# Side-chain swaps in a minibinder for a ChsH2 OB-fold protein

The target is a ChsH2 C-terminal OB-fold domain-containing protein from Chloroflexota.

Target sequence: MPDTKPTSTPESVDPSRLRLTNDDAANGPLGGTLIGFTCNECGSTVFGPAVFCQSCTSTDLEAVELGGKGILYSFTIVRIPPAGWPGDVPYVLGQVELPQGPQVLAEVIGCEHGDLKIGMAVEMVIQAVPAEHGGPDKAVYKWRPA

Starting minibinder: MIELESPDRLVIRDEDGKVIAVVEIKEDHVEIYSEDADVLAVKHRDNVQITVRDEEDGEVLAAAVFDKKLGKLVEVDEPIPLD

The two are predicted to dock like this:
Amino acid sequence: MPDTKPTSTPESVDPSRLRLTNDDAANGPLGGTLIGFTCNECGSTVFGPAVFCQSCTSTDLEAVELGGKGILYSFTIVRIPPAGWPGDVPYVLGQVELPQGPQVLAEVIGCEHGDLKIGMAVEMVIQAVPAEHGGPDKAVYKWRPA
Amino acid sequence: MIELESPDRLVIRDEDGKVIAVVEIKEDHVEIYSEDADVLAVKHRDNVQITVRDEEDGEVLAAAVFDKKLGKLVEVDEPIPLD
Repeated sequence: MPDTKPTSTPESVDPSRLRLTNDDAANGPLGGTLIGFTCNECGSTVFGPAVFCQSCTSTDLEAVELGGKGILYSFTIVRIPPAGWPGDVPYVLGQVELPQGPQVLAEVIGCEHGDLKIGMAVEMVIQAVPAEHGGPDKAVYKWRPA
Repeated sequence: MIELESPDRLVIRDEDGKVIAVVEIKEDHVEIYSEDADVLAVKHRDNVQITVRDEEDGEVLAAAVFDKKLGKLVEVDEPIPLD
């Protein structure tokens, strides 16, 4: 494991929240789906890993693919970020409501800030970013206008 | 410490009273100006949720909910979940 140099093949930043579908090294655009859990007792759906339903305490949960499409529910513009922020400024964080109910916070890219509107359709973009300490690139999810 | 400076402005101070971040509240969003803290703030309608984290280890230093319609800022012990 640690004695091989990593390839440029990206790894999900969090496989419990983002599952990649393109596993060939360095090929084309990254694809994937967000992952969540639906409670079989009450029907509540959440984004990310769960061991019990936060609504009804059932442990009868079923993994579900949430896809990568949604509606911009709210957004925040960060005009001066904390020291060490590696990306461009200003940047936008968007809270996106998925059709299944969960909301997913991620950076919103691909548009001017004045074009953002609550309720606009957005879709997930998966980008490879460098690992801090020389490991394989990490695949992160962001939002863009659909 | 998260404090309401005006109806449209929240200020985050460190232990010495130095302003380390500002959240400006706009009609449909918020804008964050940070210096020495990681600040997450999200607005939906009249509610603003704020979580302040340490830049180095991500520890939650403060969290609050501000109801702009009522002008009420309530500190909370843990981050507000997004879902």

All structures and binding effects here are computed predictions, which only experiments could confirm.

## Step 1: H29N

With H29N, predicted affinity falls sharply against the starting design, our first template. The binder's loop histidine rests against target F75 and I77, whereas the variant cannot be placed reliably. Asparagine probably offers too little surface to cover these nonpolar side chains.

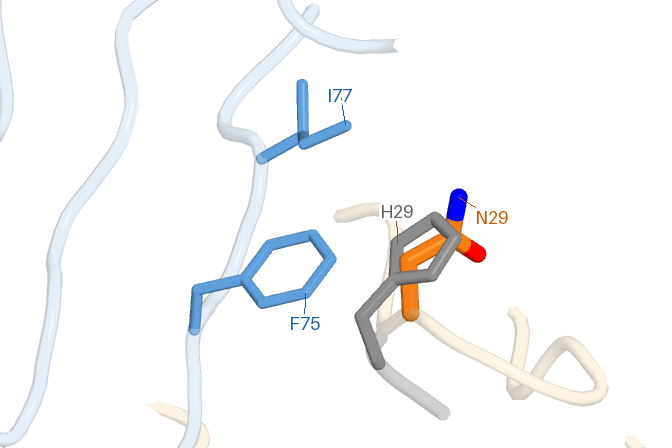
H29N overlaid on the template's pose, with the old side chain gray, the new one orange and target F75 and I77 blue. Here and below, any dashes link polar atoms that lie close in one sampled model; the description keeps to bonds found in a majority of the models.

## Step 2: L40D

Predicted affinity drops steeply with L40D, in binder strand 5. Leucine packs against target L105, and with aspartate no dependable binding mode emerges. A charged group is costly to strip of water, which likely makes it a poor neighbor for L105.

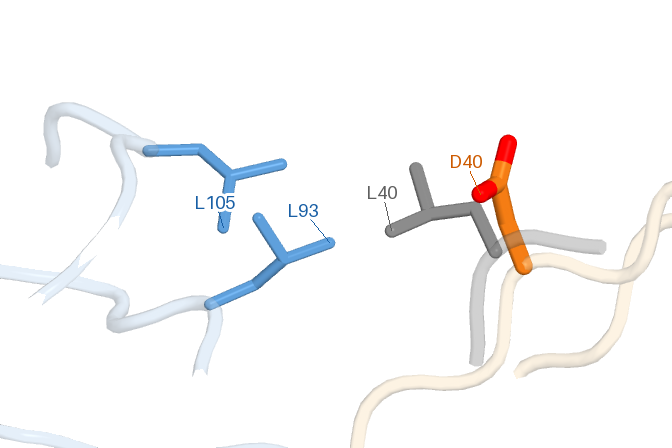
L40D beside target L93 and L105.

## Step 3: E55A+L82K

The loop swaps E55A+L82K bring a large fall in predicted affinity. Binder E55 lies against target P82 and hydrogen-bonds to the A83 backbone, while binder L82 grazes target L105. The variant's placement is uncertain, and either the lost bond or the new positive charge could be responsible.

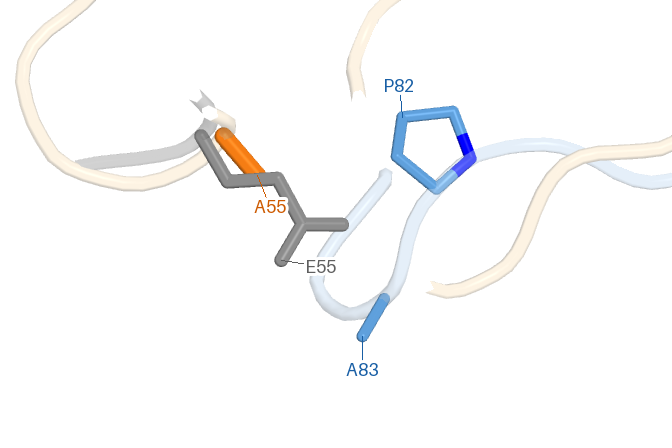
E55A on the template's pose, with target P82 and A83.

## Step 4: A37Y+K43N

For A37Y+K43N, predicted affinity falls far below the template's. Binder loop residue A37 only brushes target P82, as K43 in strand 5 does target S74. Such faint contacts do not explain why the variant lacks a convincing pose.

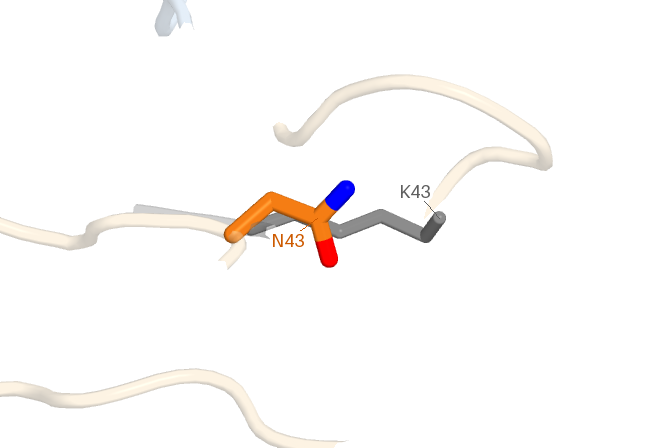
K43N, with no target residue near enough to be drawn.

## Step 5: D83N

Predicted affinity rises with D83N, at the binder's C-terminus. Aspartate only skims target F47, but asparagine packs against target L105 and hydrogen-bonds to its backbone. A neutral amide can both donate and accept hydrogen bonds, and it probably settles beside a nonpolar residue more easily than a carboxylate. This variant becomes the template.

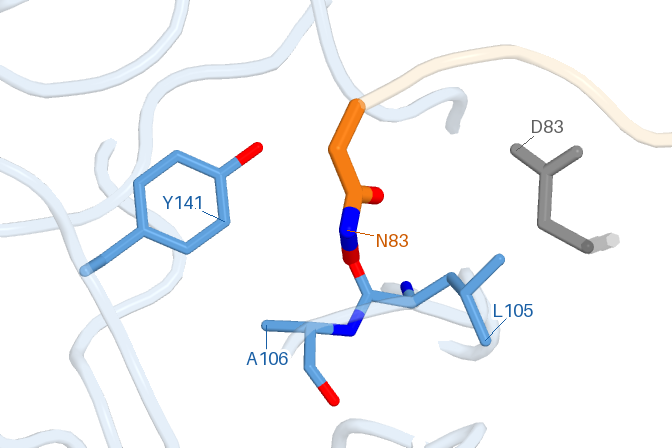
D83N with target L105, A106 and Y141, the old binder overlaid on the new pose.

## Step 6: H29V+Y33D

H29V+Y33D lowers predicted affinity greatly. In the template, H29 covers target F75 and I77, and Y33 in strand 4 leans on target R79. Both rings are gone in the variant, which has no reliable pose. Aspartate might seem a natural partner for arginine, but its effect cannot be separated from that of valine.

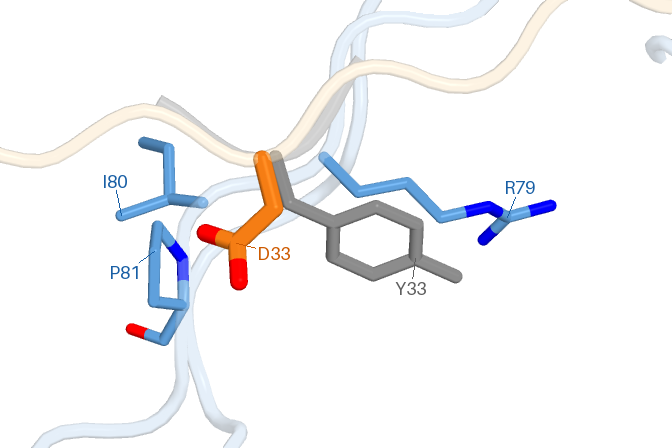
Y33D on the template's pose, near target R79, I80 and P81.

## Step 7: E35P+D38H

Together, E35P+D38H raise predicted affinity. Binder loop residue E35 hardly reaches target P81, and D38 in strand 5 has no consistent partner. Afterwards, P35 packs against target I80 and H38 against target P82, although binder V42 loses its packing with target Q95.

Rings plausibly suit this nonpolar, proline-rich target loop better than acids do, but neither swap can take the credit alone. Both join D83N in the template.

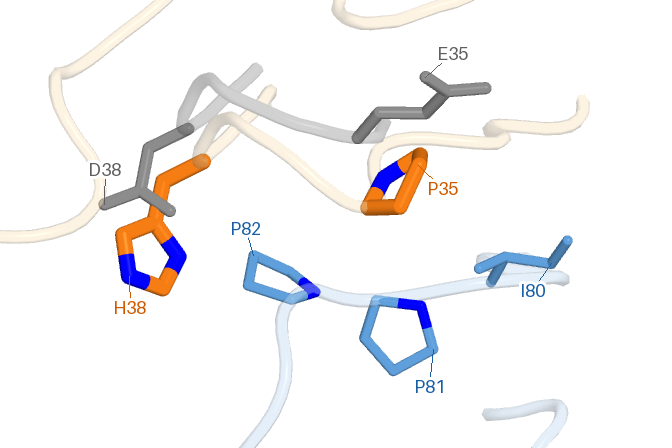
E35P+D38H along target I80, P81 and P82.

## Step 8: V42L

V42L, in strand 5, gives a rise in predicted affinity. Valine lightly touches target S74 and T76, and the longer leucine also brushes Q95 and L105. Next door, binder K43 gains a backbone hydrogen bond to target S74. Since leucine's own contacts stay light, the benefit may come from better seating of the strand. The template now carries V42L too.

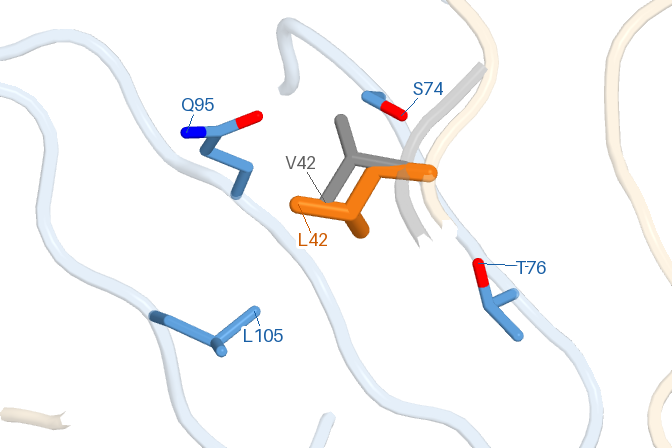
V42L among target S74, T76, Q95 and L105.

## Step 9: L42H+H44I

Predicted affinity falls a long way with L42H+H44I, both in strand 5. Binder L42 has light contacts around target T76 and L105, while H44 packs against target Y73 and hydrogen-bonds to its backbone. The variant has no trustworthy pose. Isoleucine's side chain cannot make that bond, and added polarity at binder position 42 may also count.

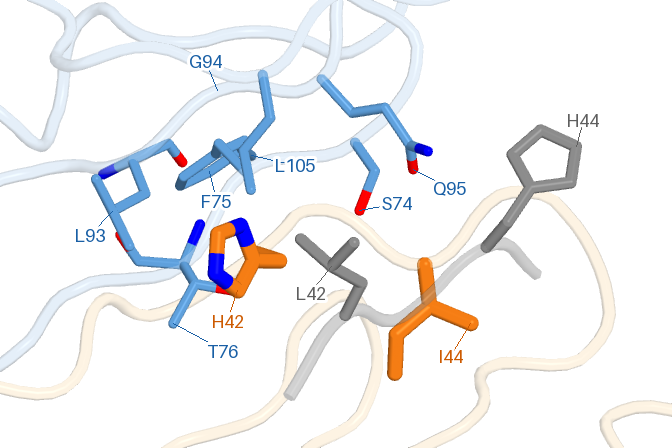
L42H+H44I on the template's pose, with target residues including S74, T76, Q95 and L105.

## Step 10: S34M

The loop swap S34M cuts predicted affinity sharply. Serine hydrogen-bonds to the backbone of target I80 through both its main chain and its hydroxyl. Methionine keeps only the main-chain bond and packs against target V78.

The binder also shifts: its I32 loses contact with V78, and its N83 loses the bond to target L105. The larger side chain seems to win its contact at a neighbor's expense.

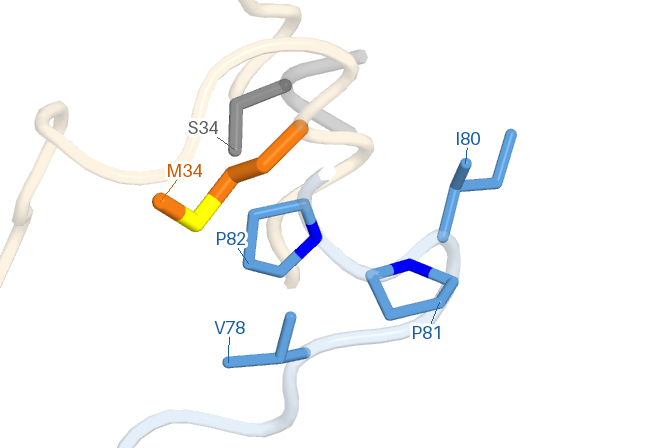
S34M with target V78, I80, P81 and P82.

## Step 11: A41F+K43N

A steep fall in predicted affinity follows A41F+K43N. In the template, these strand 5 residues use their backbones to hydrogen-bond with target T76 and S74, respectively. The variant cannot be positioned with confidence. Phenylalanine may crowd this close approach, though its share of the loss is unknown.

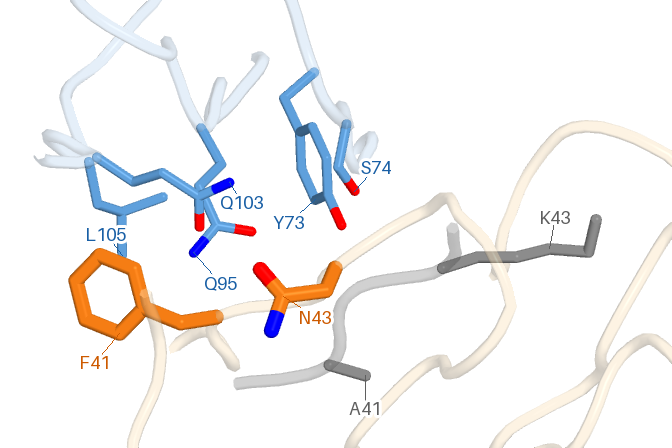
A41F+K43N on the template's pose, with target Y73, S74, Q95, Q103 and L105.

## Step 12: D28I

D28I sends predicted affinity far down. The binder's loop aspartate sits against target F75, and the isoleucine variant finds no clear pose. That contact does not explain the result, since isoleucine usually suits an aromatic neighbor. Aspartate may instead support a turn that a β-branched residue adopts poorly.

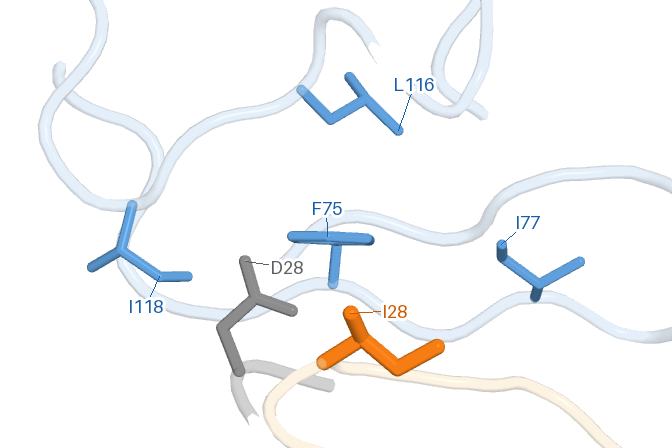
D28I on the template's pose, near target F75, I77, L116 and I118.

## Step 13: K43N

On its own, K43N lowers predicted affinity greatly. The backbone hydrogen bond to target S74 survives, and binder L42 gains packing against target Q95 and L105. However, binder D28, I32 and N83 lose their packing with target F75, T76 and F47, respectively.

Asparagine favors strands less than lysine does, so it may disturb the wider fit. It could also account for the losses in steps 4 and 11, leaving A37Y and A41F unresolved.

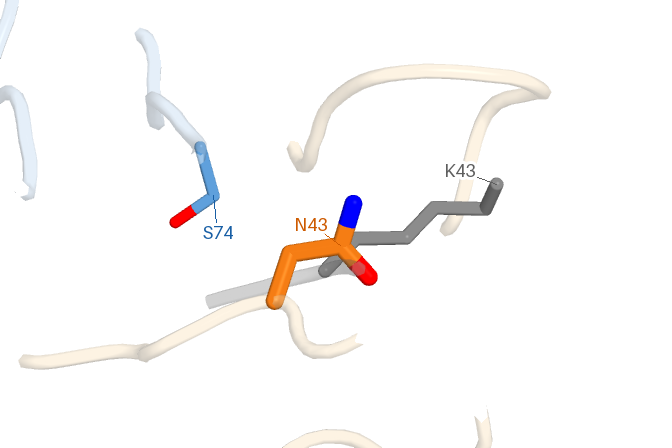
K43N beside target S74.

## Step 14: D28W+H44L

With D28W+H44L, predicted affinity drops heavily. The swaps replace the binder residues that meet target F75 and Y73, and no reliable complex is modelled. Tryptophan may strain the loop, and leucine lacks histidine's hydrogen-bonding groups, so either could be the cause.

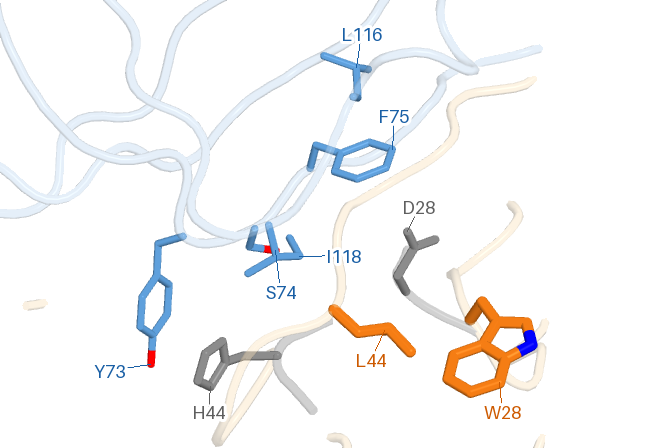
D28W+H44L on the template's pose, with target Y73, S74, F75, L116 and I118.

## Step 15: H44I

H44I alone produces a large fall in predicted affinity. Without the histidine that both packs against target Y73 and bonds to its backbone, the binder's placement becomes uncertain. This swap could suffice to explain step 9, and it suggests that nonpolar bulk cannot replace a polar ring here.

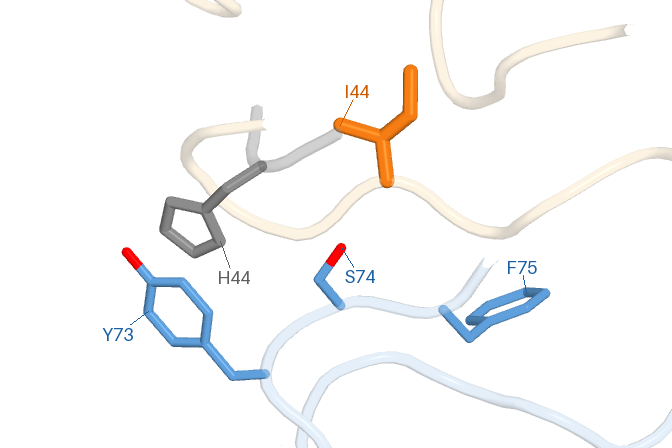
H44I on the template's pose, beside target Y73, S74 and F75.

## Step 16: L40D

On the current template, L40D lowers predicted affinity, though less severely than in step 2. Leucine's packing against target L105 gives way to a glancing contact with target L93. Binder L42 now packs against L105, perhaps compensating in part. Even so, binder H38 and N83 lose their packing with target P82 and F47, and binder K43 loses its bond to target S74.

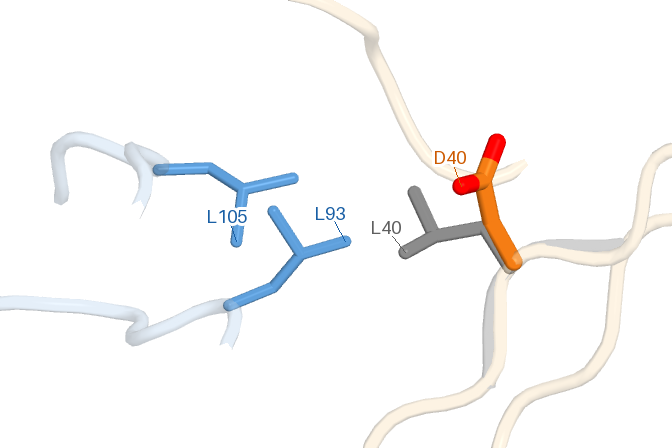
L40D with target L93 and L105.

## Step 17: L42D+H44W

Predicted affinity plunges with L42D+H44W. In the template, L42 lies near target L105 and H44 engages target Y73, but the variant has no dependable pose. Charge near the target leucine may be costly, and tryptophan may be too large to reproduce histidine's geometry. The template is unchanged.

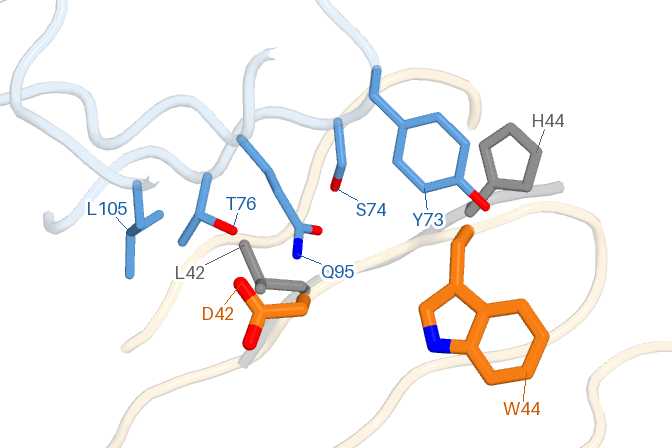
L42D+H44W on the template's pose, with target Y73, S74, T76, Q95 and L105.

## What this target wants from a binder

The best design in the series carries E35P+D38H+V42L+D83N. Its interface is confidently modelled, and its predicted affinity is far above that of the start.

Final sequence: MIELESPDRLVIRDEDGKVIAVVEIKEDHVEIYSPDAHVLALKHRDNVQITVRDEEDGEVLAAAVFDKKLGKLVEVDEPIPLN

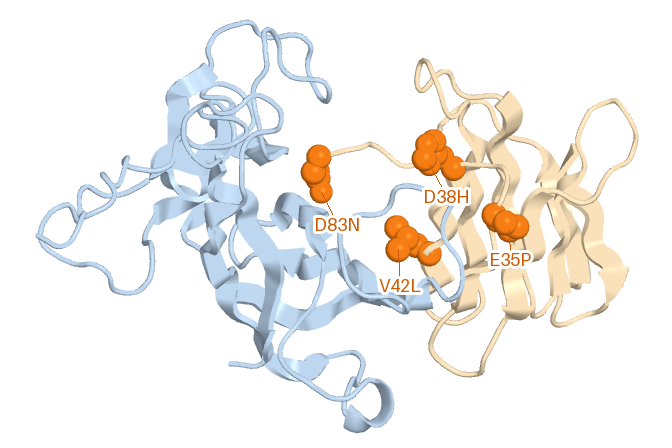
The final complex, with the target pale blue, the binder pale orange and the side chains that differ from the start as orange spheres.

The predictions favor a binder built around backbone pairing. Binder V30, I32 and S34 hydrogen-bond to the main chain of target I77, R79 and I80, while the backbones of binder A41 and K43 reach target T76 and S74. Alongside, binder E31 forms a salt bridge with target R79, and binder Y33 packs against it.

Around this core, the favored binder side chains are aspartate at 28 and histidine at 29 against target F75, a small hydroxyl at 34, lysine at 43, and histidine at 44 against target Y73. Near target L105, the models prefer leucines at 40 and 42 and a neutral amide at 83. Along the target's I80–P82 loop, they prefer proline at 35 together with histidine at 38.

The predictions argue against acids near target L105, bulk at binder position 34, asparagine at 29 or 43, and trading D28 or H44 for a more hydrophobic residue.